Target, a DUF2513 domain-containing protein from the Pseudomonas aeruginosa group: MKRDWGLIRDLLEHLESLDFGQHWEARELPGHSREVVAYHLQLLSQAALIAGSLQHSWTGQEQWVAHHLTLAGHDLLDRLRQEPVAAAVPVRKRA

Starting binder, a 113-residue nanobody (VHH): DVQLQASGGGSVQAGGSLRLSCVASQNLSDNTLMGWYRQVPGSQRERVALIVRGLAGSAGSVEGRFTISRDNAKNSIYLQMNNLKPEDSAVYYCRAADSGDYWGQGTQVTVSS

The site combined a largely hydrophobic helical surface of the target (including W5, L43, A47, L76 and L80, with R79 alongside) and loop residues K2–D4, L49 and Q82–V85. The binder's CDR2 lay against the N-terminal residues and the helices, CDR1 against L76 and R79, and CDR3 against R79, while its framework reached target residues such as E83 and P84. Numbering runs sequentially along each chain, with no antibody scheme. All structures and binding effects here were computed rather than measured.

With S58A introduced in CDR2, the binder's predicted affinity for the target held roughly steady. The serine had only grazed target R3, D4 and W5, and alanine still grazed R3 and W5, so the hydroxyl seemed to contribute little. The starting design remained the running best.

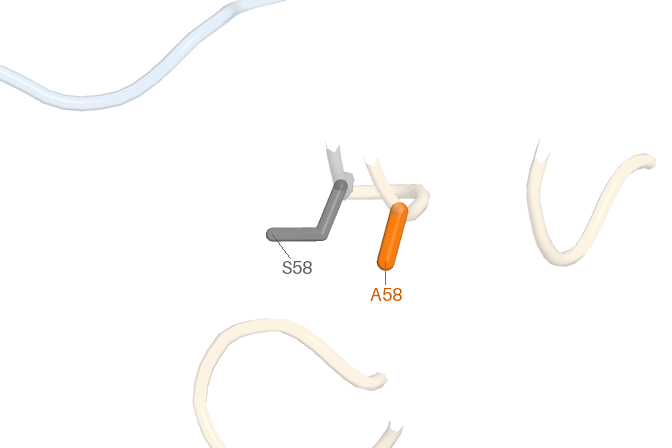
S58A, with no target residue near enough to draw; close-ups show the old side chain in gray, the new one in orange and target residues in blue. Here and below, any dashes link polar atoms that lie close in one sampled model; the discussion ignores those that don't recur across predictions.

When D101P was made in CDR3, predicted binding went down sharply. The aspartate had only brushed target Q82, and the variant could not be placed reliably on the target. So faint a contact does not explain the loss, though proline may have distorted the loop.

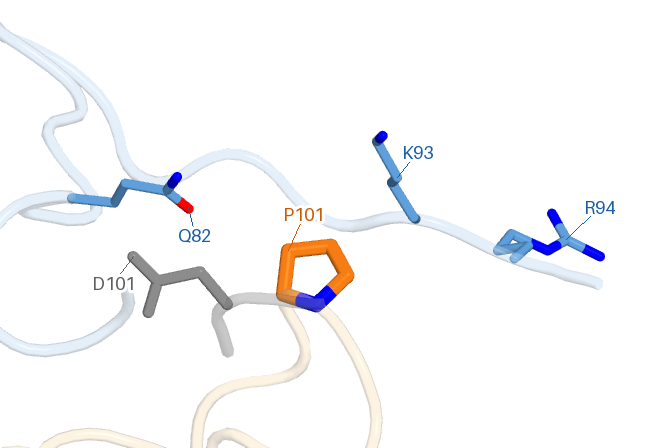
D101P with target Q82, K93 and R94.

Our model estimated that G57V, in CDR2, boosted binding. Glycine had offered just a backbone hydrogen bond to target W5. Valine kept that bond and packed against target R3, D4 and W5, probably filling space that glycine left empty. Binder E63 also came to rest against target K2, while contacts with target A72 and A86 fell away, as did a like-charge approach of binder R47 to target R9. G57V was carried forward.

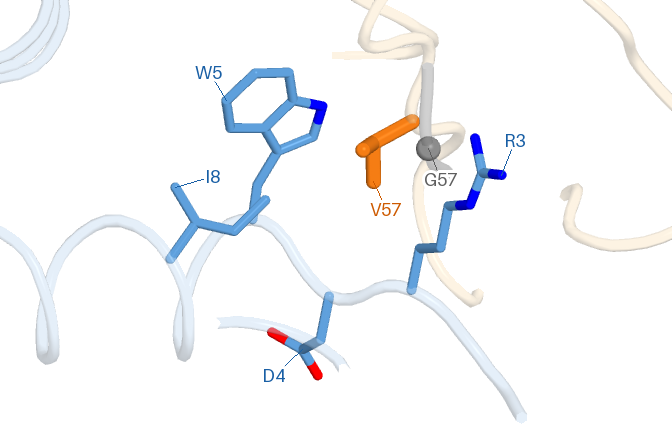
G57V with target R3, D4, W5 and I8.

With L50Y in CDR2, predicted affinity fell steeply. Leucine had rested against target W5, whereas the tyrosine variant gave no trustworthy complex. A rigid ring with a polar tip may have been too much to fit beside the target's tryptophan.

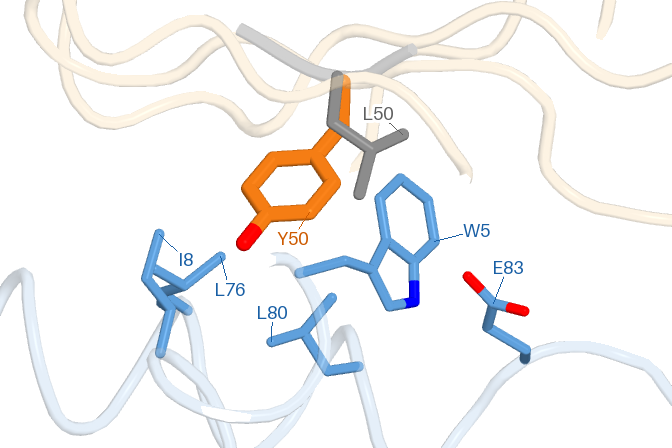
L50Y with target W5, I8, L76, L80 and E83.

When L50M was made, predicted binding went up. Methionine kept leucine's contact with target W5 and also reached target L80. Its unbranched, flexible chain could plausibly extend between these hydrophobic residues in a way that neither leucine nor tyrosine could. The running best now carried G57V and L50M.

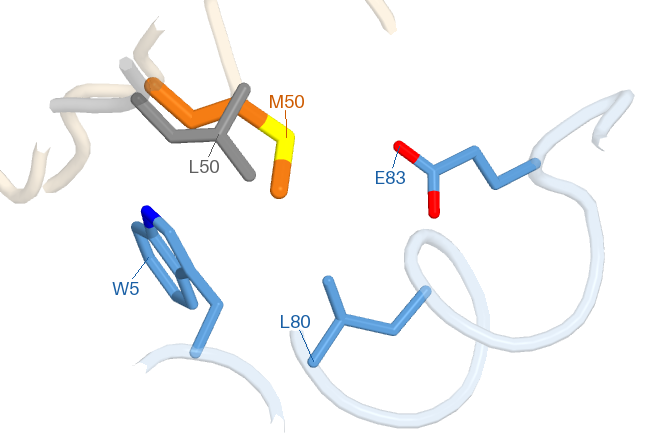
L50M with target W5, L80 and E83.

The model estimated that V57S greatly diminished binding. Valine had covered target R3, D4 and W5 and hydrogen-bonded to W5 through its backbone; with serine, no dependable binding mode emerged. Lost packing may be only part of the reason, since glycine had been tolerated earlier. A hydroxyl might also have been poorly accommodated here.

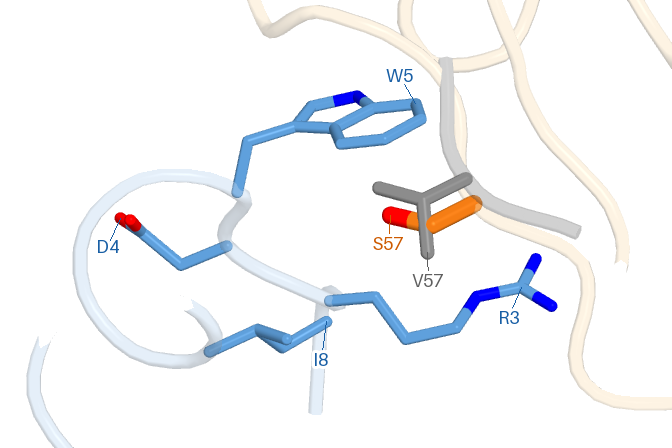
V57S with target R3, D4, W5 and I8.

With A56P in CDR2, computed affinity dropped a long way. Yet the backbone hydrogen bond to target R3 survived, binder L55 gained contact with target A47, and binder R95 gained a hydrogen bond to the backbone of target R79. These contacts do not account for the drop; strain from proline's ring is one possibility.

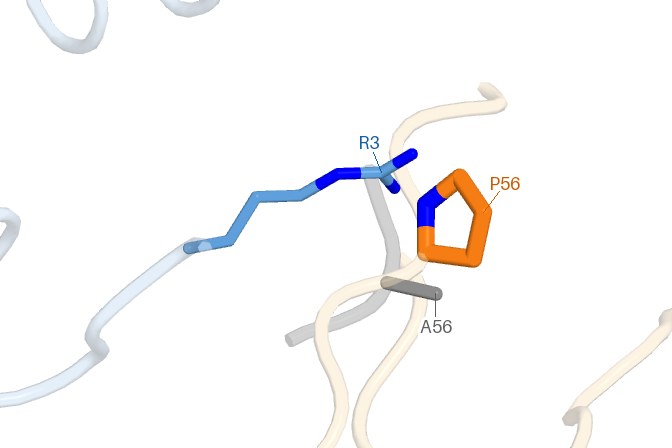
A56P with target R3.

Making V57Y sent predicted binding far down. Valine's close fit against target R3, D4 and W5 gave way to a complex too uncertain to interpret. With the binder's backbone near enough to hydrogen-bond to target W5, there was probably little room for an aromatic ring.

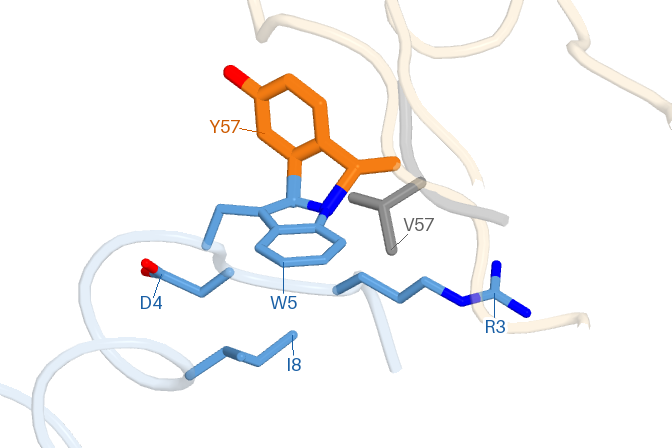
V57Y with target R3, D4, W5 and I8.

By the model's estimate, N31F in CDR1 severely weakened binding. Asparagine had made only glancing contact with target A72, and the variant found no convincing position on the target. The contacts leave the cause open, although a bulky hydrophobic residue could have crowded the edge of the site or reshaped the loop.

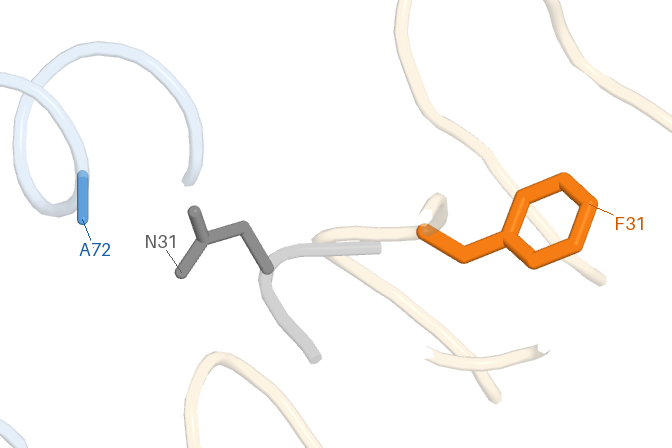
N31F, laid onto the earlier design's pose, with target A72.

With V57D introduced, predicted affinity fell heavily. No reliable arrangement replaced valine's contacts with target R3, D4 and W5. A carboxylate would be costly to bury and might be repelled by target D4. Taken with glycine, serine and tyrosine, this suggested a preference for a compact, nonpolar side chain.

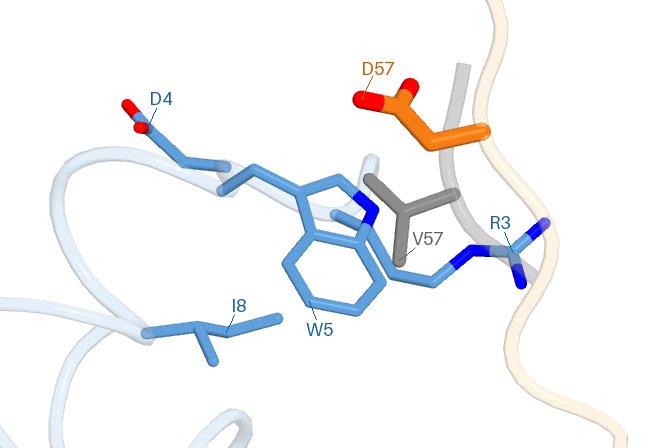
V57D with target R3, D4, W5 and I8.

When V52A was made in CDR2, modelled binding went down substantially. Valine had sat firmly against target L76, which alanine scarcely reached. Binder R53 regained contact with target A72, apparently without compensating. Removing the methyl groups likely left a gap over the target's hydrophobic surface.

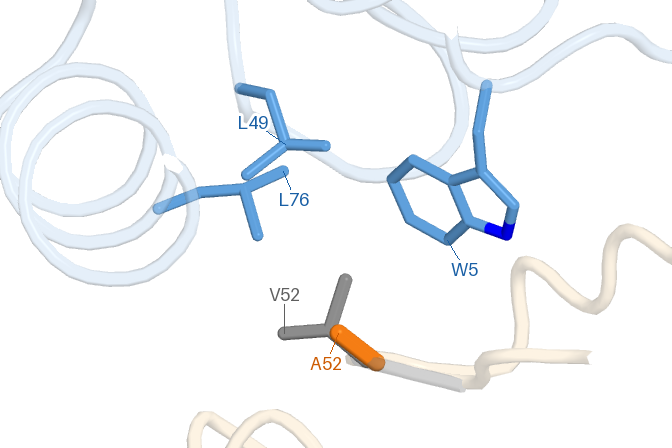
V52A with target W5, L49 and L76.

Our model estimated that A97P, in CDR3, cut binding drastically. Alanine had lain against target R79, but the proline variant could not be positioned with confidence. Proline restricts the backbone and removes its NH, which may have disturbed the stretch where neighboring binder D98 hydrogen-bonded to target R79.

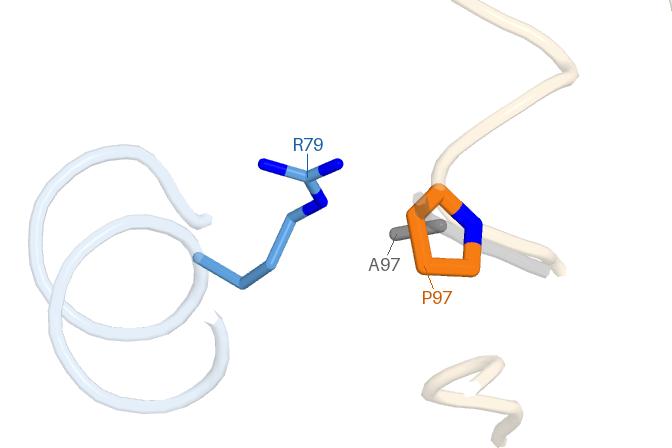
A97P with target R79.

With L55W in CDR2, expected affinity fell markedly. Leucine had nestled against target L43, and tryptophan yielded no credible complex. Both side chains are hydrophobic, so size and shape were the likelier problem: the indole may not have fitted against the target helix.

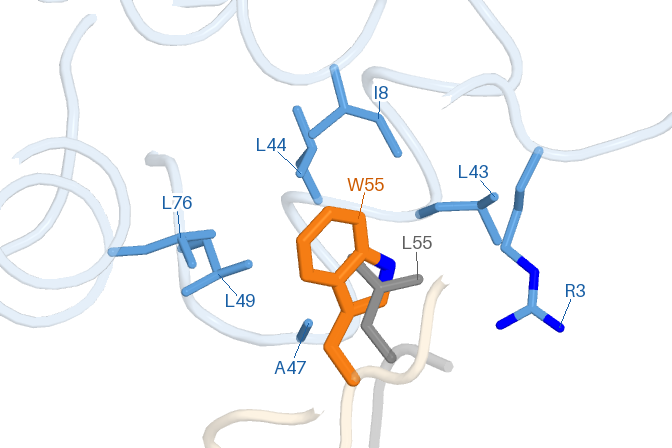
L55W with target R3, I8, L43, L44, A47, L49 and L76.

When A97Q was made, predicted binding improved. Glutamine kept alanine's packing against target R79 and added hydrogen bonds to the R79 backbone and to target Q82. Its reach and polar amide seemed to suit this edge of the site, without proline's constraint on the backbone. The gain came even though binder Y37 lost its hydrogen bond and packing with target E83. A97Q joined G57V and L50M in the running best.

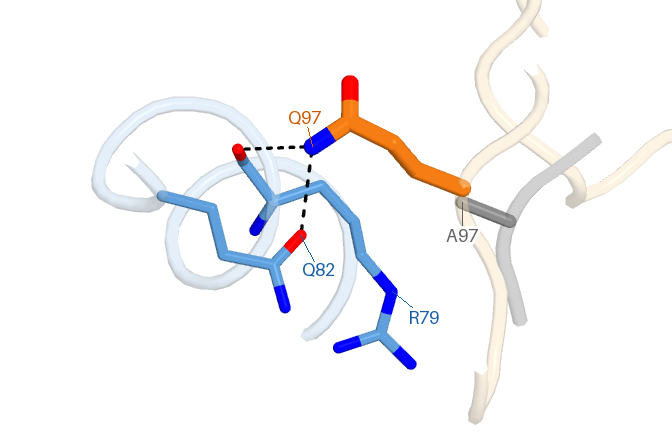
A97Q with target R79 and Q82.

The model estimated that L33Y, in CDR1, strongly diminished binding. Leucine had spanned target L76 and R79, while the tyrosine variant had no well-defined placement. The longer, rigid side chain may have pushed the two surfaces apart.

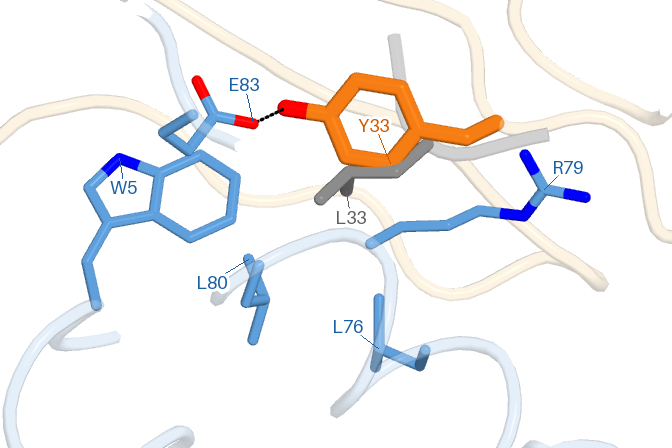
L33Y with target W5, L76, R79, L80 and E83.

With R53G in CDR2, predicted affinity fell by a wide margin. Arginine had hydrogen-bonded to the backbone of target A47 and leaned on target L49; glycine retained only a faint touch on A47. Losing both the polar anchor and the packing probably explained the result, perhaps along with a looser loop.

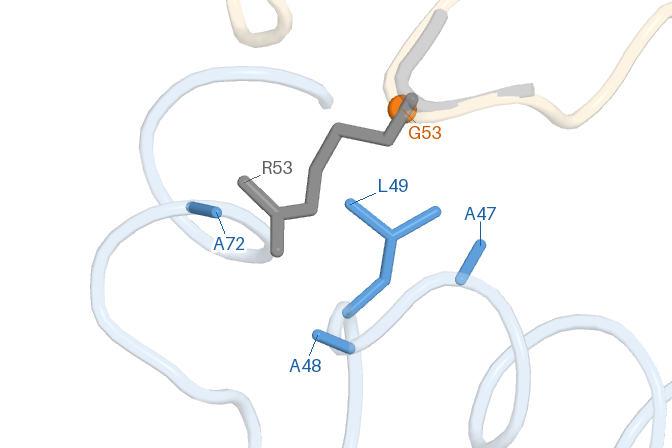
R53G with target A47, A48, L49 and A72.

The best design overall carried L50M, G57V and A97Q. It was predicted to bind far better than the starting nanobody, with moderate confidence in the modelled interface.

Final binder: DVQLQASGGGSVQAGGSLRLSCVASQNLSDNTLMGWYRQVPGSQRERVAMIVRGLAVSAGSVEGRFTISRDNAKNSIYLQMNNLKPEDSAVYYCRAQDSGDYWGQGTQVTVSS

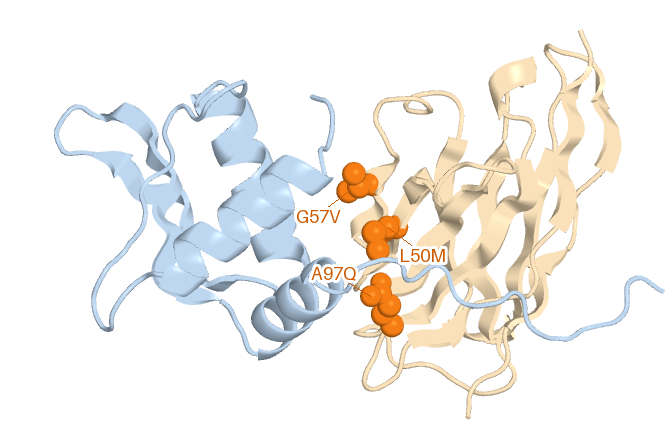
The final complex, with the target in pale blue, the binder in pale orange and side chains that differ from the start as orange spheres.

For this target, the predictions favored closely fitted aliphatic side chains over the hydrophobic part of the site. On the binder, that meant compact valine at 57 against target R3–W5, flexible methionine at 50 between target W5 and L80, valine at 52 on target L76, leucine at 55 on target L43, and leucine at 33 across target L76 and R79. At the edges, they favored long polar side chains able to both pack and hydrogen-bond: binder R53 at target A47 and L49, and binder Q97 at target R79 and Q82. Backbone hydrogen bonds from binder A56, V57 and D98 to target R3, W5 and R79, respectively, persisted in the final model, and binder position 58 accepted either serine or alanine.

The predictions argued against aromatic residues at binder positions 31, 33, 50, 55 and 57, proline at 56, 97 and 101, serine or aspartate at 57, and trimming the side chains at 52 or 53.